The surface this binder covers is one face of a small β-barrel, where aromatic side chains lie among lysines and arginines. The target is a cold-shock DNA-binding domain protein from Paenibacillus; such domains typically use a face of this kind to grip single-stranded nucleic acid. The binder is a nanobody. Every structure and every outcome below is computed from models of the interface; none is measured in the laboratory.

Target sequence: MEAETSSKRLTGTVRKFNDPKGYGFVDVDGTGERLFFHINESIEPGLGWLSYGERISFEIGEDAKGRNHAVKIKLIGGRK
Starting binder sequence: QVQLQESGGGLVQPGGSLRLSCAASGSLSDDDLVGWYRQVPGKERELVATIYDEDITIFADSARGRFTISRGNAKNTVYLQMNNLKPEDTAVYYCWSAEDPFSSDDTWGQGTQVTVSS

This is the structural model for those sequences.
């Protein structure tokens, strides 16, 4: 039996993604916050891009520049 | 190579407004992130606001609702409108740009002092 310390997971909608550079922006449900993310923070194997309107789950982390960004990114419901 | 120059800082009373301007020496791409950081002595620089393209904006919690960010008609200028200023907004404000927010190729201005004091 494993006990895990739960982390707060949030959900949101992708607003833009710069595919060549691998970064984008997500609008957080419920709060009106907008966060940066880099696709390298995805924990789904092989996920290399996202599109406007796609739904993701994530946690909030702080990057080396002191900005909040989305980390541990997963697609909600898979890609259709 | 783009160079950034801030203007518009100064001394203002609490509740007042200032508009900061940032002029770039070259063209800024629509894909460049442009924005403002601030630094209080003894603390790390913190994000205030950033704009990507013409319609994607991000604000720090402390700025949301009081500050707005826009690009000028010429694509070499960015503005930070600061309203309802508070003493805790006192800092050096830096214009900032990057082609990629997660790379180390950031460009910074020289800074402009904003002082909010009665």
């Amino acid at each position: 039996m494993e006990a895990e310390t739960s982390s707060k997971r949030l959900t949101g909608t992708v607003r833009k993604f710069n595919d060549p550079k691998g970064y984008g922006f997500v609008d957080v449900d419920g709060t009106g916050e907008r966060l940066f993310f880099h696709i390298n923070e995805s924990i789904e194997p092989g996920l290399g891009w996202l599109s406007y309107g796609e739904r993701i789950s994530f946690e909030i982390g702080e990057d080396a520049k002191g900005r909040n960004h989305a980390v541990k990114i997963k697609l909600i419901g898979g890609r259709k | 190579q783009v160079q950034l120059q801030e203007s518009g800082g100064g001394l203002v009373q609490p509740g007042g407004s200032l508009r900061l301007s940032c002029a770039a020496s070259g063209s800024l791409s629509d894909d460049d992130l442009v924005g403002w950081y601030r630094q209080v002595p003894g603390k790390e620089r913190e994000l205030v606001a950033t704009i990507y393209d013409e319609d994607i904006t991000i604000f720090a919690d402390s700025a949301r609702g009081r500050f707005t960010i826009s690009r000028g008609n010429a694509k070499n200028t960015v503005y930070l409108q600061m309203n309802n200023l508070k003493p805790e907004d006192t800092a050096v404000y830096y214009c900032w740009s990057a082609e990629d927010p997660f790379s180390s190729d950031d460009t910074w201005g020289q800074g402009t002092q904003v002082t909010v004091s009665s």

Residues are numbered sequentially along each chain. On the target, the patch runs through Lys16, Tyr23, Phe25, Arg34, Phe36, Phe37 and His38, with Lys65, Arg67 and His69 at one side. In the starting binder, CDR2 brings Asp53 and Asp55 to the target's Lys16, while Ile56 and Ile58 rest against its Phe25 and Arg34. CDR3 brings Pro101 and Phe102 to the aromatic residues and Asp106 to Lys65. Each candidate below carries one or two mutations on the running best, the strongest design so far. Pause after each mutation is introduced and guess its effect.

## Candidate 1: F102Y

Phe102 sits in CDR3, with its ring against the target's Tyr23, Phe36, Phe37, His38 and His69. The mutation adds a hydroxyl to that ring. What the F102Y variant is predicted to do to binding, relative to the starting design, is improve it, and it becomes the running best. Tyr102 keeps every one of those contacts and adds hydrogen bonds to the backbone of Phe37 and His38 and to His69. The likely reason is that the hydroxyl gives a greasy contact a polar component as well.

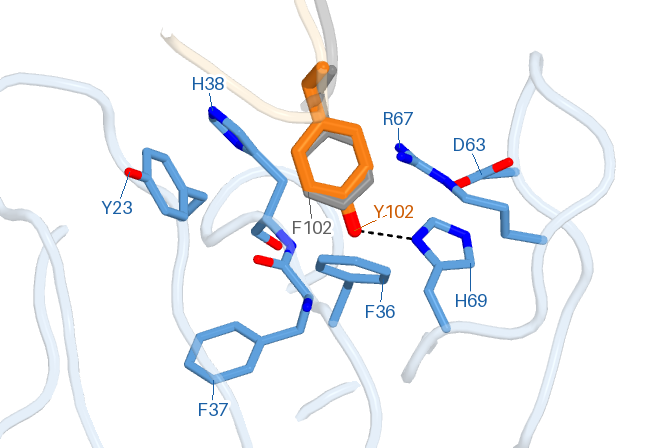
F102Y beside the target's Tyr23, Phe36, Phe37, His38 and His69, with the old side chain in gray, the new one in orange and the target's residues in blue. Each close-up shows one of several predicted models, with close polar atoms joined by dashes; the text follows the consensus of the predictions, so the two can differ.

## Candidate 2: Y52H

Tyr52, in CDR2, lies against the target's Lys16, Tyr23 and Phe25. The mutation puts a smaller, more polar ring there. Carrying Y52H, the binder is, in relation to the running best, predicted to be improved in binding, and the mutation is carried forward. His52 still touches Lys16 and Phe25 but no longer reaches Tyr23. A lost contact does not explain a gain, so the reason stays open.

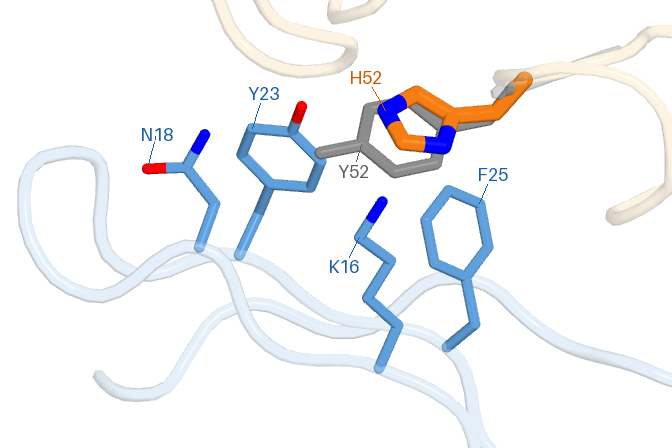
Y52H beside the target's Lys16, Asn18, Tyr23 and Phe25.

## Candidate 3: D53E and D106E

Two acids each grow by one carbon. Asp53, in CDR2, forms a salt bridge with the target's Lys16; Asp106, in CDR3, forms one with Lys65. Predicted binding affinity following D53E and D106E turns out higher, and both mutations are carried forward. Glu53 and Glu106 keep their salt bridges and now also lie along the lysine side chains, while the binder's Leu33 loses its contact with Tyr23. The extra length plausibly allows the added contact, but the pair is tested together, so neither mutation can claim the gain alone.

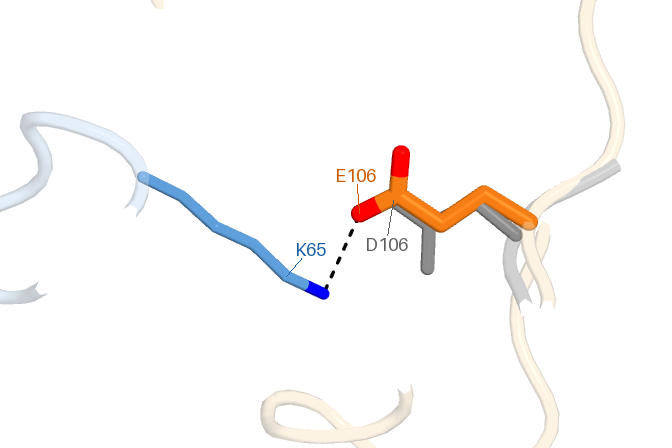
D106E beside the target's Lys65.

## Candidate 4: S103G

Ser103, in CDR3, gives a hydrogen bond from its backbone to the target's Lys65. The mutation removes its side chain. The predicted affinity class for S103G is compromised, and severely; the running best stays as it was. The model does not place Gly103 reliably, so its contacts cannot be read. Because the serine's listed contact comes from the backbone, which glycine also has, the contacts alone do not explain the loss. Glycine's greater flexibility may loosen the loop.

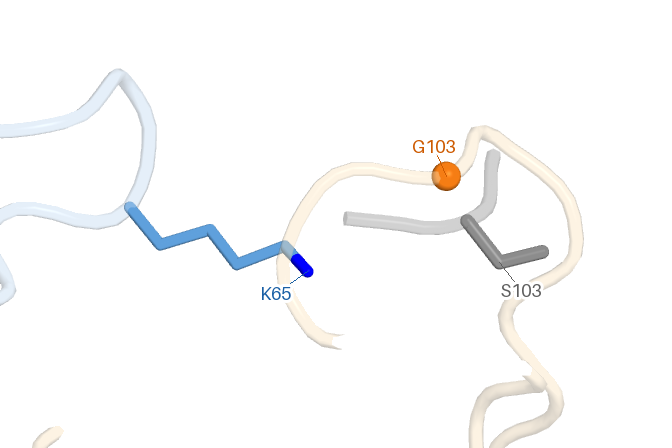
S103G beside the target's Lys65.

## Candidate 5: E53D and Y102F

Both mutations restore a residue of the starting design. Glu53 lies along the target's Lys16 and forms a salt bridge with it; Tyr102 has its ring among the aromatics and its hydrogen bonds to Phe37, His38 and His69. Against the running best, E53D with Y102F is predicted to leave the binder a far poorer binder, and neither is kept. Asp53 holds no steady contact with the target, and Phe102 loses the hydrogen bonds along with its contacts to Phe36 and His69. A shorter acid and a missing hydroxyl both fit the result, and this candidate cannot divide the blame.

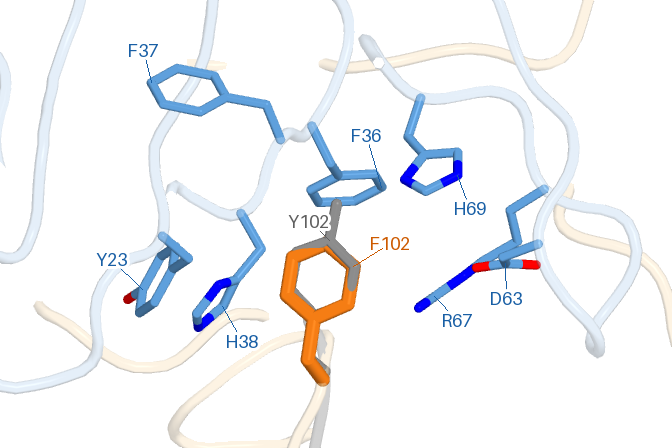
Y102F beside the target's Tyr23, Phe36, Phe37, His38 and His69.

## Candidate 6: E106R

Glu106 lies along the target's Lys65 and forms a salt bridge with it. The mutation swaps negative charge for positive. What the E106R variant is predicted to do to binding, relative to the running best, is reduce it greatly, so Glu106 stays. Arg106 has no dependable position in the model. The likely reason is charge: an arginine facing a lysine replaces attraction with repulsion.

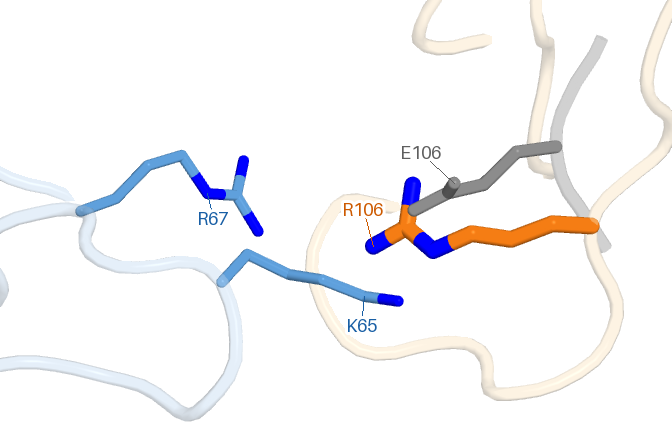
E106R beside the target's Lys65 and Arg67.

## Candidate 7: I58P

Ile58, in CDR2, fits against the target's Phe25, Arg34, Leu35 and Phe36. The mutation puts a rigid ring in place of a branched, flexible chain. Carrying I58P, the binder is, in relation to the running best, predicted to be badly impaired in binding, and the mutation is dropped. The whole pose shifts. Pro58 touches only Glu33, and Thr50, His52 and Glu53 each lose a contact, while Asp31 gains a salt bridge with Lys16 and contact with Tyr23. The new contacts seem not to repay the loss of a greasy side chain among the target's phenylalanines.

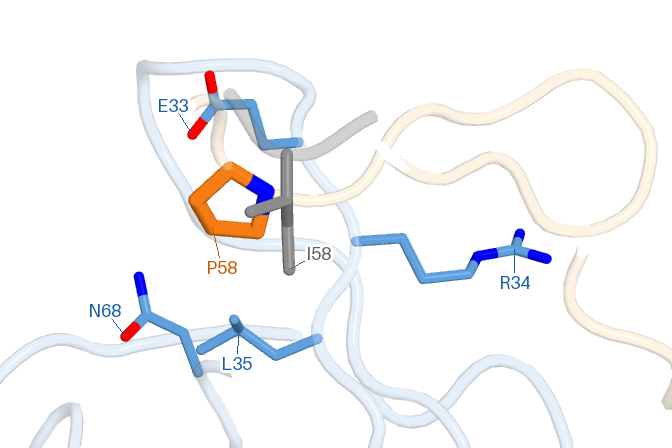
I58P beside the target's Glu33, Arg34, Leu35 and Asn68, with the old binder laid onto the new pose.

## Candidate 8: Y102W

Tyr102 again has its ring against the target's Tyr23, Phe36, Phe37, His38 and His69, with hydrogen bonds to the last three. The mutation brings a larger aromatic. Predicted binding affinity following Y102W turns out far lower, and Tyr102 stays. Trp102 still touches all five residues, but every one of the hydrogen bonds is gone. Aromatic contact alone therefore appears not to be enough here, and the lost polar contacts are the likely cost.

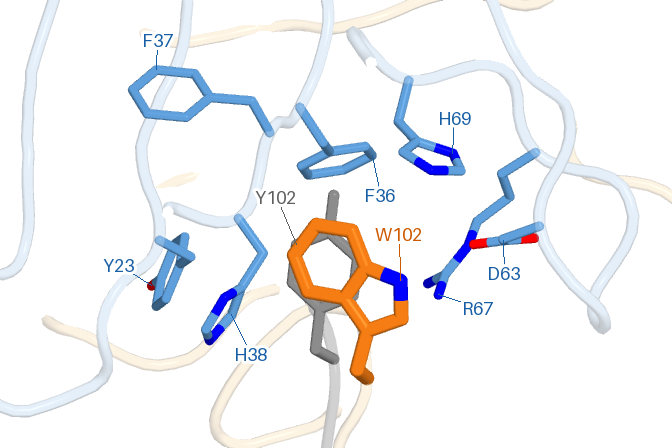
Y102W beside the target's Tyr23, Phe36, Phe37, His38 and His69.

## Candidate 9: P101R

Pro101, in CDR3, sits against the target's Tyr23 and Phe36, and its backbone hydrogen-bonds to Lys65 and Arg67. The mutation introduces a long, charged side chain. The predicted affinity class for P101R is heavily compromised, and the running best is unchanged. The model gives no trustworthy placement for Arg101. A likely reason is that a positive charge is unwelcome beside Lys65 and Arg67.

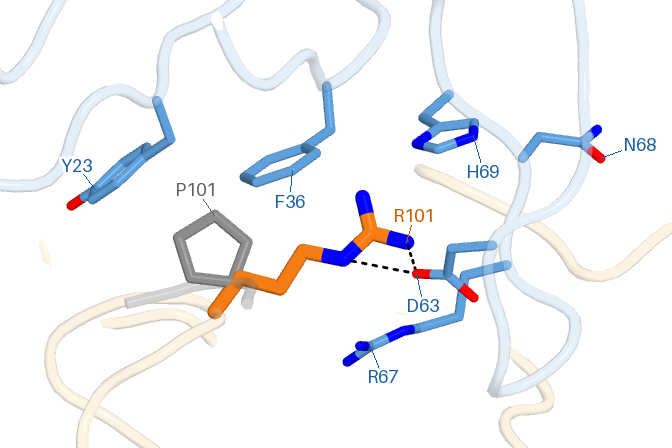
P101R beside the target's Tyr23, Phe36, Arg67 and His69.

## Candidate 10: L33N and Y102N

Leu33, in CDR1, touches the target's Phe36, and Tyr102 makes its usual aromatic contacts and hydrogen bonds. Both become asparagine, which is small and polar. Against the running best, L33N with Y102N is predicted to leave the binder a much poorer binder, and neither mutation is kept. Asn33 has only a slight contact with Tyr23, and Asn102 keeps only Phe36 and His38. Glu53 gains hydrogen bonds to Asn18 and Tyr23 but gives up its salt bridge with Lys16. Losing an aromatic ring from an aromatic patch is a plausible cost, though the two mutations' shares cannot be separated.

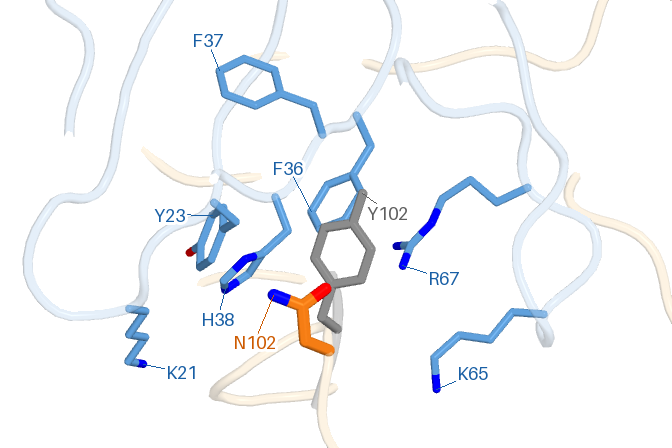
Y102N beside the target's Tyr23, Phe36, Phe37 and His38.

## Candidate 11: D55V

Asp55, in CDR2, now forms a salt bridge with the target's Arg15. The mutation replaces the acid with a greasy side chain. What the D55V variant is predicted to do to binding, relative to the running best, is reduce it, and Asp55 stays. The pose shifts: Val55 lies against Glu33 and Arg34, and Asp31 gains a salt bridge with Lys16, but Leu47, Thr50 and His52 each lose a contact. The likely reason is the loss of a negative charge facing a basic stretch of the target.

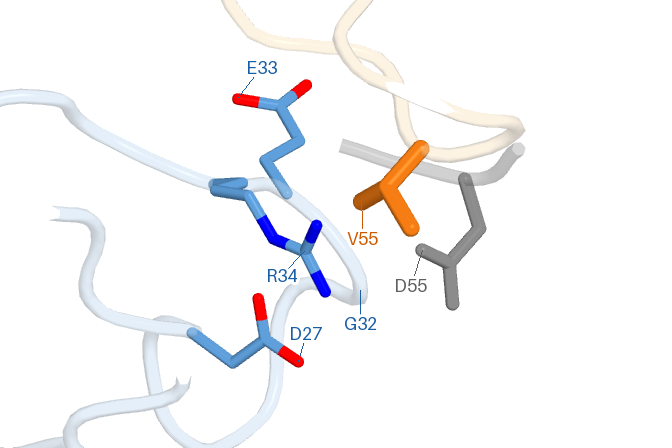
D55V beside the target's Gly32, Glu33 and Arg34, with the old binder laid onto the new pose.

## Candidate 12: Y102H

Tyr102 holds the same aromatic contacts and hydrogen bonds as before. The mutation keeps a ring that is aromatic and polar, but smaller. Carrying Y102H, the binder is, in relation to the running best, predicted to be severely impaired in binding, and the mutation is not kept. His102 cannot be placed with confidence, so no contacts can be compared. The smaller ring perhaps fails to fill the space that tyrosine does.

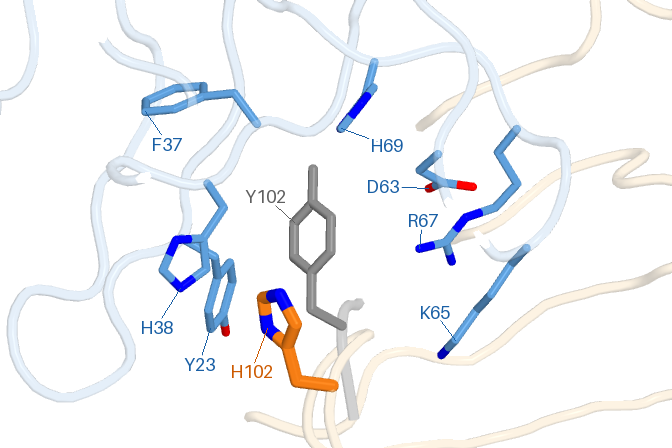
Y102H beside the target's Tyr23, Phe37, His38 and His69, with the variant laid onto the earlier design's pose.

## Candidate 13: T57Q and Y102M

Thr57, in CDR2, hydrogen-bonds through its backbone to the target's Arg34, while Tyr102 makes its aromatic and polar contacts. The mutations bring a longer amide and a flexible, greasy chain. Predicted binding affinity following T57Q and Y102M turns out far lower, and both are dropped. Neither new residue has a reliable position. Methionine offers neither aromatic ring nor hydroxyl, which may matter, but the result belongs to the pair.

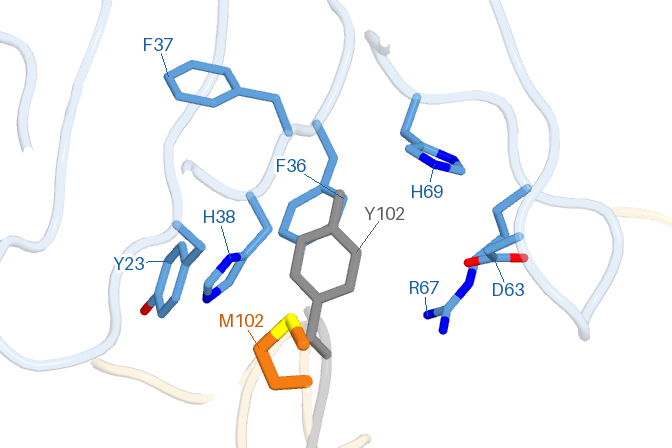
Y102M beside the target's Tyr23, Phe36, Phe37, His38 and His69.

## Candidate 14: L33A

Leu33 touches the target's Phe36. The mutation trims it to a single methyl group. The predicted affinity class for L33A is improved, and the mutation joins the running best. Ala33 itself has no steady contact with the target. Around it, Leu47 and His52 now reach Phe36 and Glu53 hydrogen-bonds to Tyr23, while Thr50 loses Phe36, His52 loses Lys16 and Glu53 loses its salt bridge with Lys16. The smaller side chain probably leaves room for its neighbors to settle closer to Phe36.

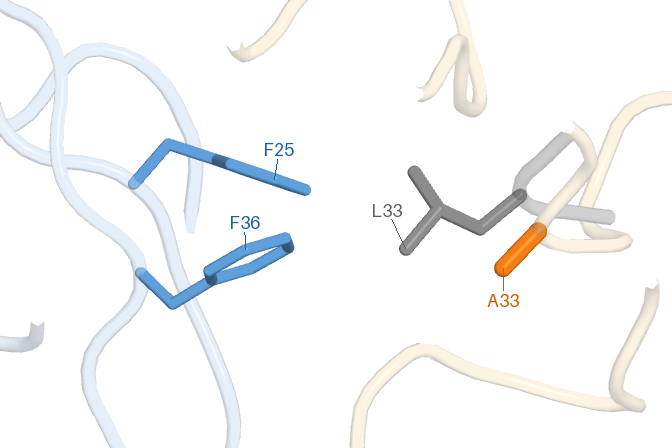
L33A beside the target's Phe25 and Phe36.

## Candidate 15: D31T and E54T

Asp31, in CDR1, makes only marginal contact with the target's Tyr23. Glu54, in CDR2, forms salt bridges with Arg15 and Lys16 and lies against Lys16. Both acids become threonine. Against the running best, D31T with E54T is predicted to leave the binder a far poorer binder, and both acids stay. Neither threonine is placed reliably. Two negative charges vanish near a basic part of the target, which likely hurts; Glu54 has more contact to lose, but the pair is not separated.

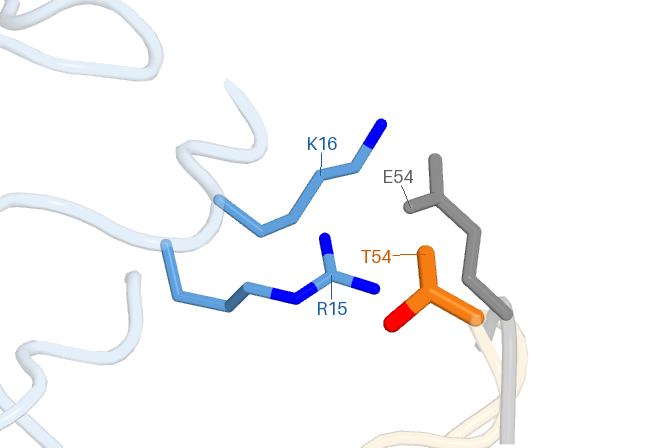
E54T beside the target's Arg15 and Lys16, with the variant laid onto the earlier design's pose.

## Candidate 16: T57N

Thr57 again offers its backbone hydrogen bond to the target's Arg34. The mutation, here alone, puts in a more polar amide. What the T57N variant is predicted to do to binding, relative to the running best, is reduce it sharply, so Thr57 stays. Asn57 has no dependable position. Since the original contact comes from the backbone, the contacts do not show why the side chain matters so much.

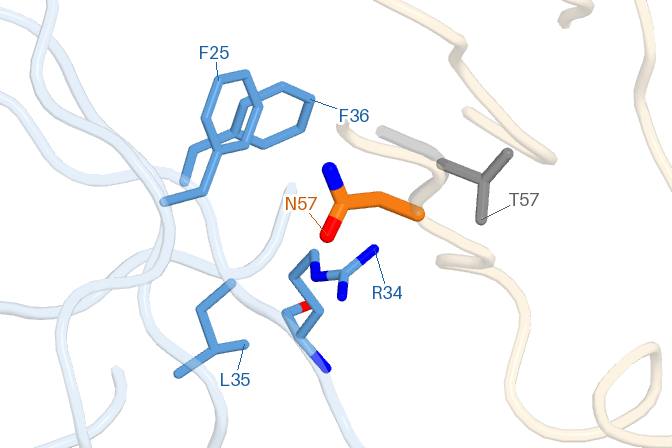
T57N beside the target's Phe25, Arg34, Leu35 and Phe36, with the variant laid onto the earlier design's pose.

## Candidate 17: Y102R

In the current running best, Tyr102 lies against the target's Tyr23, Phe36, Phe37 and His38, with hydrogen bonds to the backbone of Phe37 and to His69. The mutation trades the ring for a long, positively charged chain. Carrying Y102R, the binder is, in relation to the running best, predicted to be gravely impaired in binding, and Tyr102 stays. The model cannot settle Arg102. The likely cost is the aromatic ring, with a positive charge added close to Arg67.

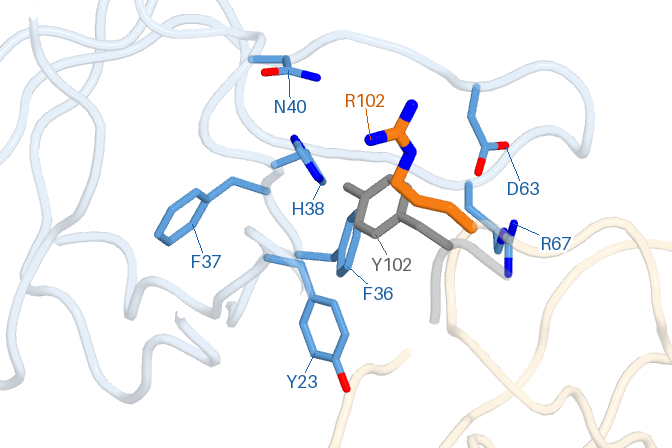
Y102R beside the target's Tyr23, Phe36, Phe37, His38 and Arg67.

## Candidate 18: P101A and S103E

Pro101 touches the target's Tyr23 and Phe36 and hydrogen-bonds through its backbone to Arg67; Ser103 does the same through its backbone to Lys65. One mutation shrinks a side chain, and the other adds a negative charge. Predicted binding affinity following P101A and S103E turns out far lower, and neither is kept. Neither residue has a trustworthy placement. An acid near Lys65 might look favorable on charge alone, so the contacts leave this result unexplained, and the pair cannot be split.

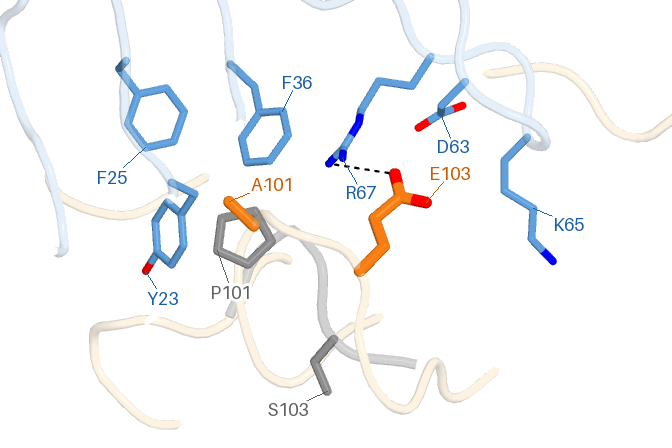
P101A and S103E beside the target's Tyr23, Phe36, Lys65 and Arg67.

## What this target wants from a binder

The overall best is the running best from the L33A candidate. It differs from the start by F102Y, Y52H, D53E, D106E and L33A, and is predicted to bind far better than the starting design.

Final binder sequence: QVQLQESGGGLVQPGGSLRLSCAASGSLSDDDAVGWYRQVPGKERELVATIHEEDITIFADSARGRFTISRGNAKNTVYLQMNNLKPEDTAVYYCWSAEDPYSSDETWGQGTQVTVSS

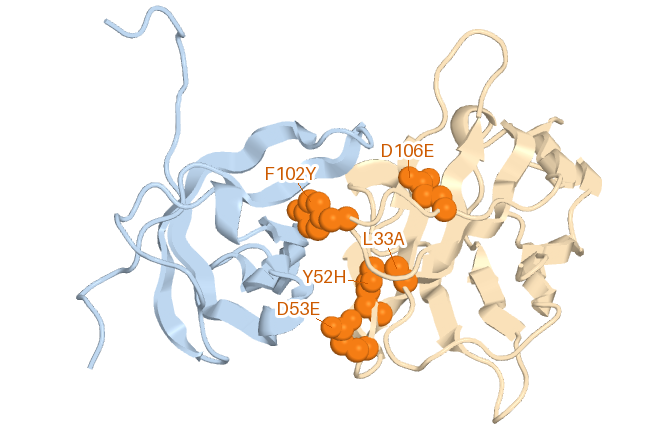
The whole final complex, with the target in pale blue, the binder in pale orange and the side chains that differ from the start as orange spheres.

The predictions favor tyrosine at 102, where an aromatic ring and a hydroxyl serve together among Tyr23, Phe36, Phe37 and His38. Phenylalanine, tryptophan, histidine and arginine each fare worse there when tested alone; asparagine and methionine fail only in company.

Around the target's basic residues, the predictions favor acids. Position 106 wants a negative charge for Lys65, and arginine there is strongly disfavored. Asp55 is worth keeping opposite Arg15, and Glu54 probably is too, though its loss is tested only alongside that of Asp31. Glutamate looks better than aspartate at 53 and 106, but only paired changes support this.

At 58, isoleucine suits the greasy ground around Phe25 and Phe36, and proline is to be avoided. At 33, alanine is predicted to beat leucine, a reminder that less contact at one position can allow better contact nearby. Histidine is favored over tyrosine at 52, for reasons the contacts do not reveal.

Finally, treat Pro101, Ser103 and Thr57 with care. Each meets the target through its backbone, yet arginine at 101, glycine at 103 and asparagine at 57 are each predicted to cost a great deal. A backbone contact does not make the side chain free to change.